# Side-chain recognition in a nanobody designed against a DUF86 protein

The starting design is a 119-residue nanobody (VHH) that sits against helices and connecting loops of a DUF86 domain-containing protein from Betaproteobacteria. Every structure and binding effect described here is a model's estimate, presumably sensible but never measured.

Target sequence: MNTTDITKLDKLRHALLQLHKTLLDAQRIRYERDYGRVESTGELLALVLEDASFEWLRVLSALIARLDELAEVDDKDVSGELRAVIDRLRTLVRFEGNIGFTGPYREIVEAVPDALVAHVQLSRLLADFGAAGRAG

Starting nanobody: EVQLVESGGGLVQAGGSLRLSCAASGFTFSSYIMGWYRQAPGKQRVVVASIGPKGKPNYANSVKGRFTISRDNAKNTVYLQMNSLKPEDTAVYYCARRSKEGGGITYSWGQGTQVTVSS

A model of the two together, with the target as the first chain:
């Protein structure tokens, strides 16, 4: 992987983490409206891991973890696995496929300016990442 | 002492329905988030549905549109109406009370009721 590809992947990862943060913050506010205040970091972590209202976010968390895992492989070709993650992310940002994720995702992106900004930034980086005619 | 007693489980054919009940005592029922969890053989216990003190429900994706959680604060009871049951829904179903202790979330559990869905 050349220096330009490493830089693009790093930008993509940061944009993905920013999106995740804005979605989590928005979901916590929606949760609090209905279920009561989240009073600690420990409580929030437990909700993110186990509560049904945060289940849809775990789709994105799993992809982030997979991307981080693939980024640490330095002596083998993981381009196929990386492409699969990128293609899955492209489907999600187009609000396609996984209705459990895309429904809440679209609702928050449409209502929360910071989420919209993060969504657009991620979408642009995803479109740019493999568009240069890279073969699998 | 907190007690949660599930009932309403049983054997049902795919496409059928069951209604689970959880009778609660030993705490101020109306103040707590209540939930239904399930554990299939060899798998971890996972959330099925939860319901807040104000009655707002939330559902795992796998049961949305098929299951309905509700609560009756006058009877200290939480319900799970399960429609369009599938063999994949076969599990022991547990009622849970959620509380905020130790800087996180603590659960009180019932004994569980078996739901078996045959094809």
């Amino acid at each position: 992987m050349n220096t330009t590809d490493i830089t693009k992947l790093d930008k993509l990862r940061h944009a993905l983490l920013q999106l995740h943060k804005t979605l989590l913050d928005a979901q916590r506010i929606r949760y609090e409206r209905d279920y009561g205040r989240v009073e600690s970091t420990g409580e929030l972590l437990a909700l993110v891991l186990e509560d049904a209202s945060f289940e849809w976010l775990r789709v994105l968390s799993a992809l982030i973890a997979r991307l981080d895992e693939l980024a640490e492989v330095d002596d083998k070709d993981v381009s196929g696995e990386l492409r699969a993650v990128i293609d899955r992310l492209r489907t999600l940002v187009r609000f396609e496929g996984n209705i459990g994720f895309t429904g809440p995702y679209r609702e928050i992106v449409e209502a929360v300016p910071d989420a919209l900004v993060a969504h657009v930034q991620l979408s642009r980086l995803l479109a740019d990442f493999g568009a240069a005619g890279r073969a699998g | 002492e907190v007690q949660l007693v599930e009932s309403g489980g049983g054997l049902v054919q795919a496409g059928g329905s069951l209604r689970l009940s959880c009778a609660a005592s030993g705490f101020t029922f109306s103040s707590y988030i209540m939930g239904w969890y399930r554990q299939a053989p060899g798998k971890q216990r996972v959330v099925v549905a939860s319901i807040g003190p104000k009655g707002k429900p939330n559902y795992a994706n796998s049961v949305k549109g098929r299951f309905t959680i509700s609560r009756d604060n006058a009877k200290n009871t939480v319900y799970l109406q399960m429609n369009s049951l599938k063999p994949e829904d076969t599990a022991v179903y547990y009622c849970a009370r959620r509380s905020k202790e130790g800087g996180g979330i603590t659960y009180s559990w019932g004994q569980g009721t078996q739901v078996t869905v045959s094809s």

Residues are numbered sequentially along each chain, without an antibody scheme. The nanobody's I33 in CDR1, with K56 and P57 in CDR2, surrounds target Y35. Nearby, binder V47, N58 and N61 meet target A52, S53 and E55, respectively. CDR3 reaches an acidic stretch, pairing R98 with target D51, K100 with target E43 and Y107 with target E50, while its I105 rests against target E43, A46 and L47.

Each round mutates the parent sequence, meaning the best design so far, and is judged against it.

## Round 1: P57L

P57L in CDR2 greatly reduces predicted binding. In the parent, the backbone of P57 hydrogen-bonds to target Y35; with leucine, the nanobody cannot be placed reliably on the target. Leucine has the same backbone carbonyl but lacks proline's restraining ring, so the loop may no longer present that group as well. P57 is retained.

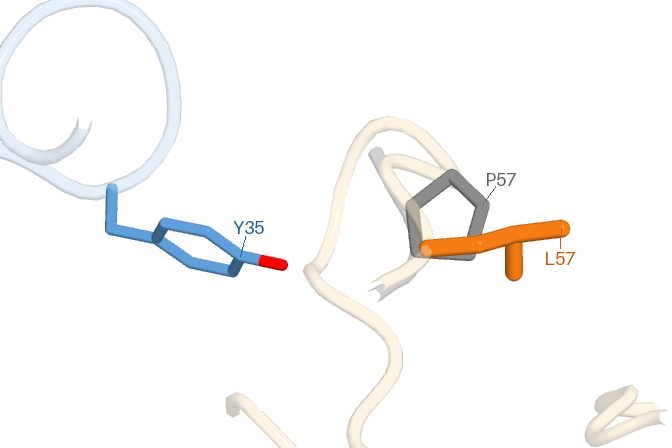
P57L beside target Y35, with the old side chain in gray, the new one in orange and the target in blue. Dashes in these pictures mark polar contacts in a single prediction; the text follows the consensus of the predictions, so the two can differ.

## Round 2: Y107T

With Y107T in CDR3, predicted binding is sharply reduced. The tyrosine hydrogen-bonds to target E50, whereas the variant has no dependable bound arrangement. Threonine also has a hydroxyl, but it may lack the reach or the bulk that the aromatic ring supplies. The mutation is dropped.

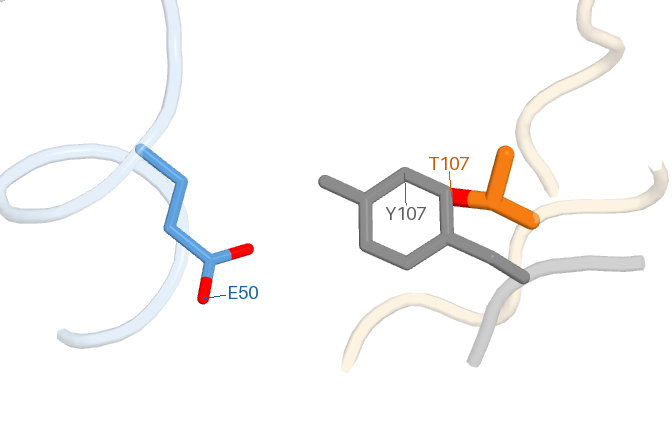
Y107T and target E50.

## Round 3: R98S

The CDR3 mutation R98S leaves predicted binding much reduced. R98 forms a salt bridge with target D51 and a hydrogen bond with target Y31. Short, neutral serine cannot replace the ion pair and is unlikely to span the gap to either partner, which may be why no convincing complex emerges. Arginine stays.

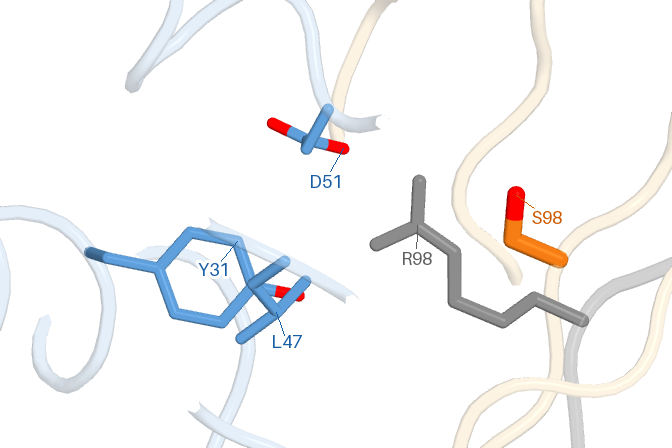
R98S with target Y31, L47 and D51.

## Round 4: I105K

Predicted binding is strongly reduced by I105K in CDR3. Isoleucine lies against target E43, A46 and L47, and the lysine variant's placement is uncertain. Although the neighborhood is acidic, the alanine and leucine form a nonpolar patch, where a charged group would probably be costly to bury. The parent sequence stands.

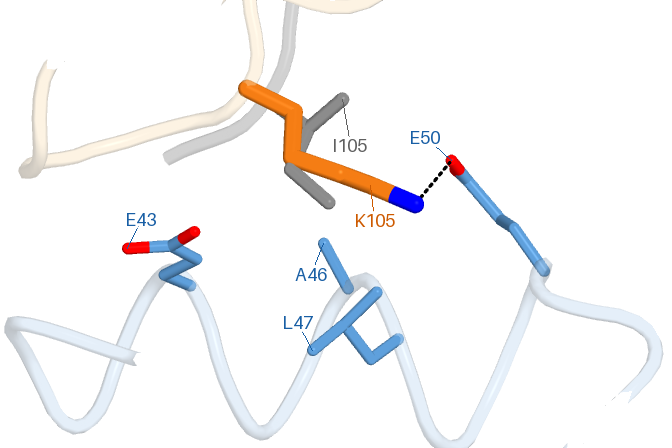
I105K among target E43, A46, L47 and E50.

## Round 5: I33W/Y107N

Together, I33W in CDR1 and Y107N in CDR3 greatly reduce predicted binding. The parent sets I33 against target Y35 and bonds Y107 to target E50, but the variant gives no trustworthy contacts to compare. Tryptophan may crowd the first site, and asparagine may fall short of the second. Their effects cannot be separated, and neither is kept.

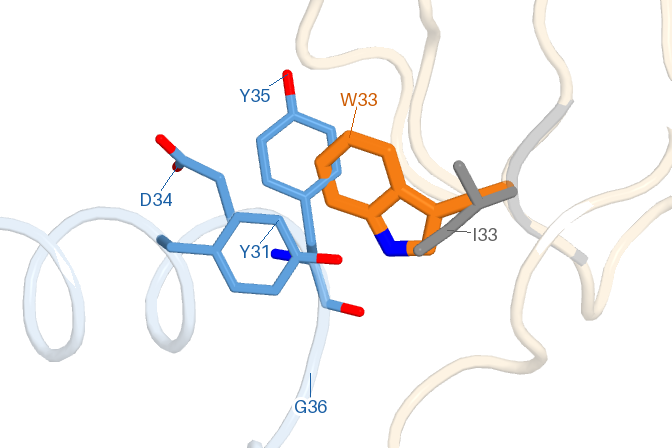
I33W near target Y31, D34, Y35 and G36, with the variant laid onto the parent's pose.

## Round 6: K100R/Y107K

The CDR3 pair K100R/Y107K severely reduces predicted binding. Binder K100 hydrogen-bonds to the backbone of target R37 and lies along target E43 in a salt bridge, while binder Y107 bonds to target E50. Both replacements could in principle pair with glutamates, yet the model settles on no clear complex. Complementary charge alone appears insufficient, and the pair is discarded.

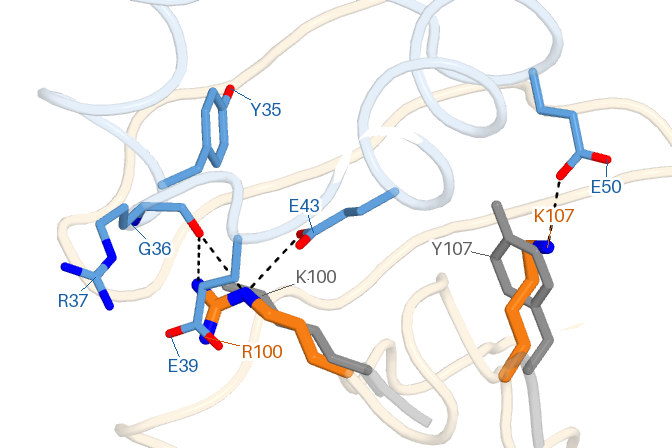
K100R/Y107K with target Y35, G36, R37, E39, E43 and E50.

## Round 7: T106V

After T106V in CDR3, predicted binding is greatly reduced. T106 has no persistent target contact, yet exchanging its hydroxyl for a methyl leaves the nanobody's position in doubt. The contacts do not explain this, although the hydroxyl might help shape the loop. Threonine remains.

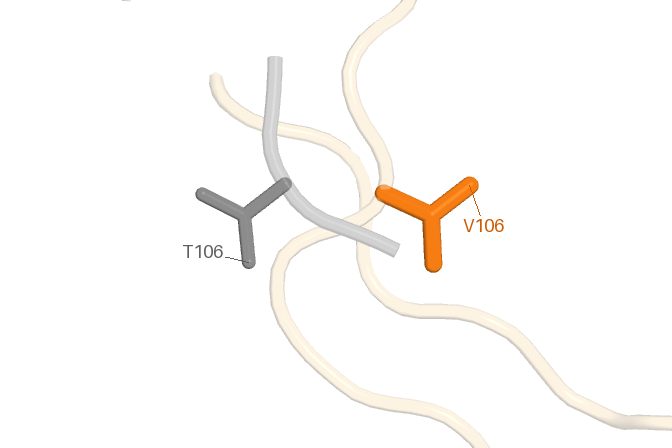
T106V, with no target residue close enough to be drawn.

## Round 8: I105L/Y107I

Predicted binding is heavily reduced with I105L/Y107I in CDR3. Leucine preserves the nonpolar character facing target A46 and L47 but branches differently, while isoleucine at binder position 107 has no hydroxyl to offer target E50. The variant cannot be positioned with confidence, and either mutation could be responsible. Both are set aside.

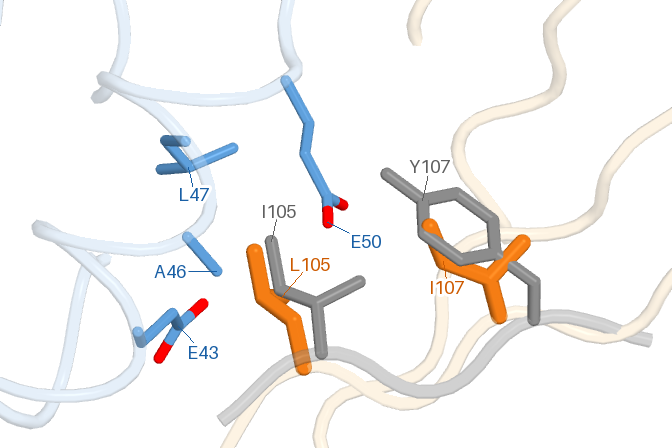
I105L/Y107I beside target E43, A46, L47 and E50.

## Round 9: G103N

G103N in CDR3 leaves predicted binding essentially unchanged. The glycine backbone hydrogen-bonds to target S40 and to the backbone of target E43, whereas asparagine only grazes target S40, G42 and E43. Those hydrogen bonds therefore seem dispensable, or their loss is offset. With no clear gain, the parent keeps glycine.

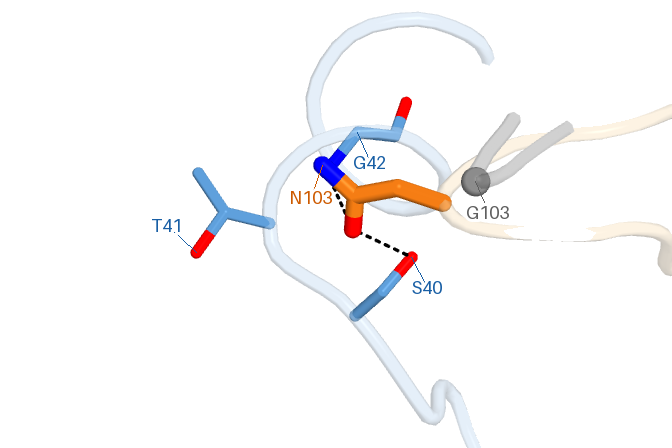
G103N near target S40, T41 and G42.

## Round 10: K56I

K56I in CDR2 improves predicted binding. Lysine rests against target D34 and Y35; isoleucine keeps the D34 contact and the backbone hydrogen bond to Y35, but no longer leans on that tyrosine. Meanwhile, binder S50 gains backbone and side-chain hydrogen bonds to target Y35, and binder N58 also bonds to it.

Losing a positive charge beside an aspartate might seem unfavorable, but this lysine forms no salt bridge in the model. A beta-branched residue may instead steady CDR2 so that its neighbors engage better. K56I enters the parent sequence.

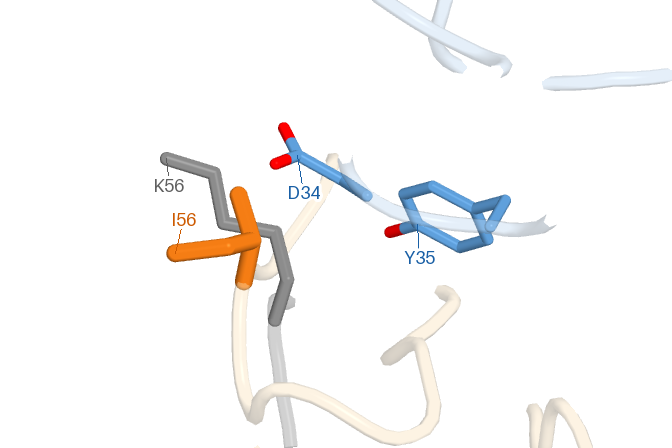
K56I with target D34 and Y35.

## Round 11: N58A

With N58A in CDR2, predicted binding is improved. Asparagine hydrogen-bonds to target Y35 and touches both that residue and target S53. Alanine gives up the side-chain hydrogen bond and nestles against target A52 and S53. A methyl group may fit this close approach better than an amide, which must shed water to enter. N58A is carried forward with K56I.

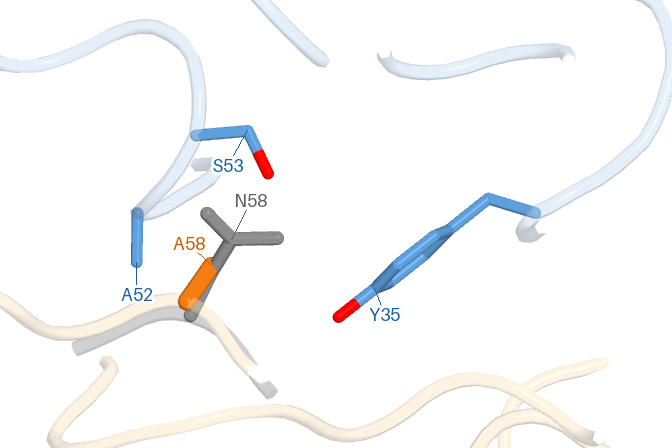
N58A beside target Y35, A52 and S53.

## Round 12: S50Q/G104N

The combination S50Q/G104N improves predicted binding. In CDR2, S50 hydrogen-bonds to target Y35. Glutamine still lies against that tyrosine but directs its hydrogen bonds to target D51 and the backbone of target A52, and the backbone of binder P57 regains its bond to target Y35.

In CDR3, position 104 has no lasting target contact as either glycine or asparagine. The contacts point to glutamine's longer polar reach, but an effect of N104 on loop shape cannot be excluded. Both mutations join the parent sequence.

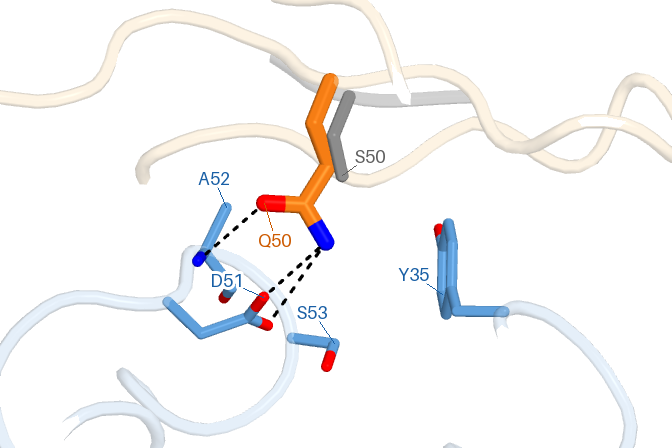
S50Q with target Y35, D51, A52 and S53.

## Round 13: Q50L

Predicted binding is sharply reduced by Q50L in CDR2. Leucine's side chain cannot make glutamine's hydrogen bonds to target D51 and A52. The nanobody adopts a different pose, in which L50 meets target L45 and A46. The shift suggests that polar contacts at this position help set the orientation of the whole binder. Q50 is retained.

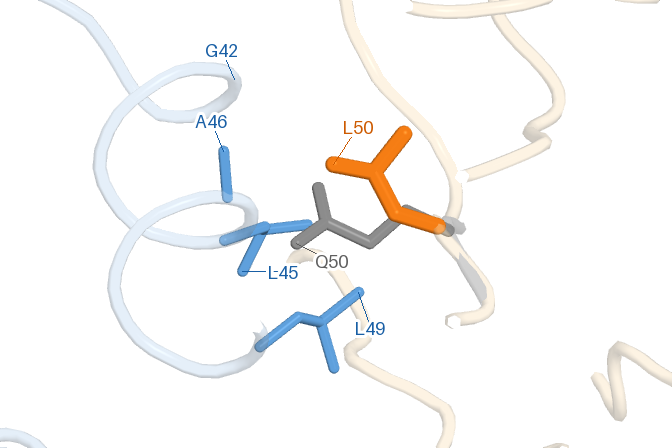
Q50L near target G42, L45, A46 and L49, with the parent laid onto the variant's pose.

## Round 14: P57W/K100Y

P57W in CDR2 and K100Y in CDR3 together leave predicted binding greatly reduced. In the parent, the P57 backbone bonds to target Y35, and K100 now forms salt bridges with both target E39 and E43 while bonding to the backbone of target R37. The variant yields no reliable complex. Lost loop restraint, lost charge and added aromatic bulk are all plausible causes, and neither mutation is adopted.

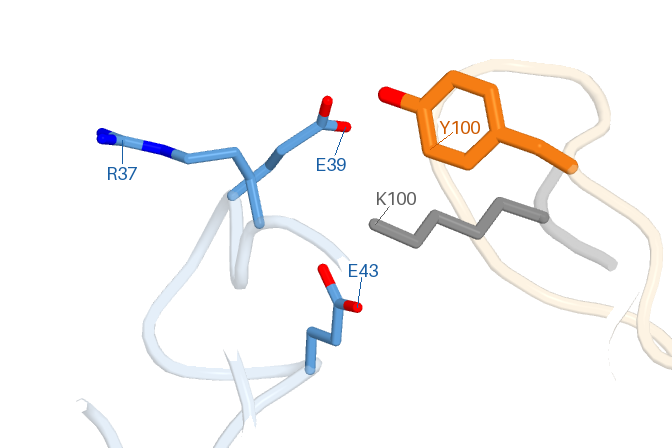
K100Y near target R37, E39 and E43, with the variant laid onto the parent's pose.

## Round 15: R98Y/G103A

With R98Y/G103A in CDR3, predicted binding is strongly reduced. The parent's R98 still links target Y31 and D51, while its G103 now only brushes target S40 and E43. Where the variant would sit is unclear. Loss of the salt bridge is a likely explanation, consistent with R98S, although alanine may contribute. The parent sequence stays as it is.

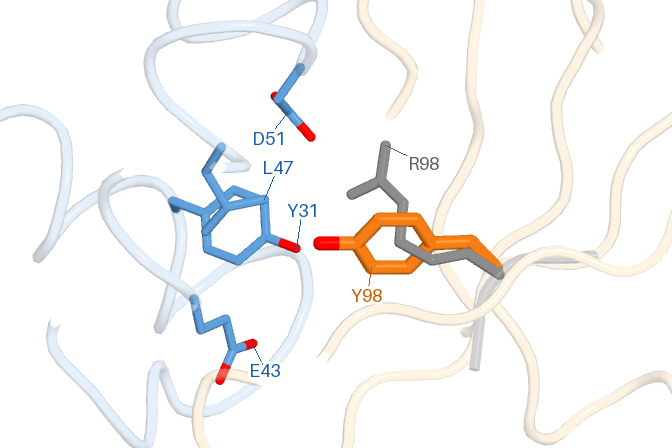
R98Y near target Y31, E43, L47 and D51, with the variant laid onto the parent's pose.

## Round 16: I33L/I105M

Predicted binding is about unchanged with I33L/I105M. In CDR1, leucine contacts target Y35 as isoleucine does. In CDR3, methionine lies against target A46 and L47, where the parent's isoleucine touches E43 and L47.

Elsewhere, binder I56 gains contact with target Y35, and binder Y107 recovers a hydrogen bond to target E50 that the parent lacks. Target Y35, however, loses its contact with binder Q50 and its bond to the backbone of binder A58. These exchanges may roughly cancel, and the pair is not carried forward.

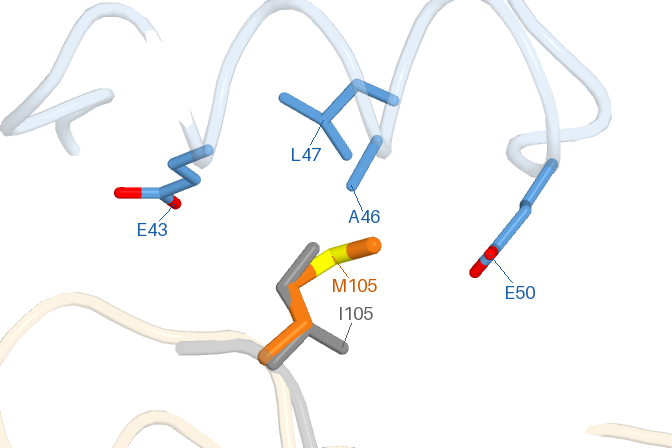
I105M among target E43, A46, L47 and E50.

## The resulting design

The best design in the series is S50Q/K56I/N58A/G104N. Its predicted binding is greatly improved over the start, and its interface is modelled with confidence.

Final nanobody: EVQLVESGGGLVQAGGSLRLSCAASGFTFSSYIMGWYRQAPGKQRVVVAQIGPKGIPAYANSVKGRFTISRDNAKNTVYLQMNSLKPEDTAVYYCARRSKEGGNITYSWGQGTQVTVSS

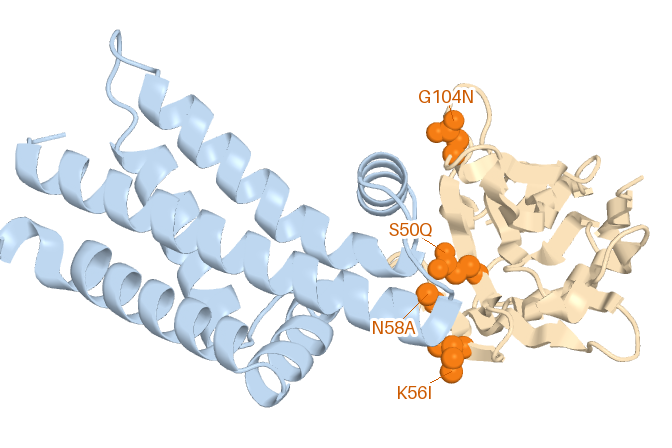
The whole final complex, with the target in pale blue, the binder in pale orange and the side chains that differ from the start as orange spheres.

## What this target wants from a binder

The predictions favor a close fit around target Y35 and the nearby D51 to S53 segment. The backbones of binder I56, P57 and A58 all hydrogen-bond to that tyrosine, and the preferred side chains are isoleucine over lysine at 56, proline at 57 and a small alanine at 58. Binder position 50 favors a polar group, with glutamine reaching target D51 and the A52 backbone, while position 33 suits a medium aliphatic residue. Binder V47, K54 and N61 add contacts with target A52, R33 and E55, respectively, but are untested by mutation.

In CDR3, the predictions favor R98 facing target D51 and Y31, K100 facing target E39 and E43, and a nonpolar residue at 105 against target L47. The case for K100 rests on its contacts and on paired mutations only. Binder T106 and Y107 are also best preserved, although neither is a steady contact in the final complex.

The changes to avoid, by these predictions, are removing the charge at binder position 98, adding one at 105, placing leucine at 50 or 57, and replacing T106 or Y107. Large aromatics at binder positions 33, 57, 98 and 100 are also suspect, though each appears only alongside another mutation.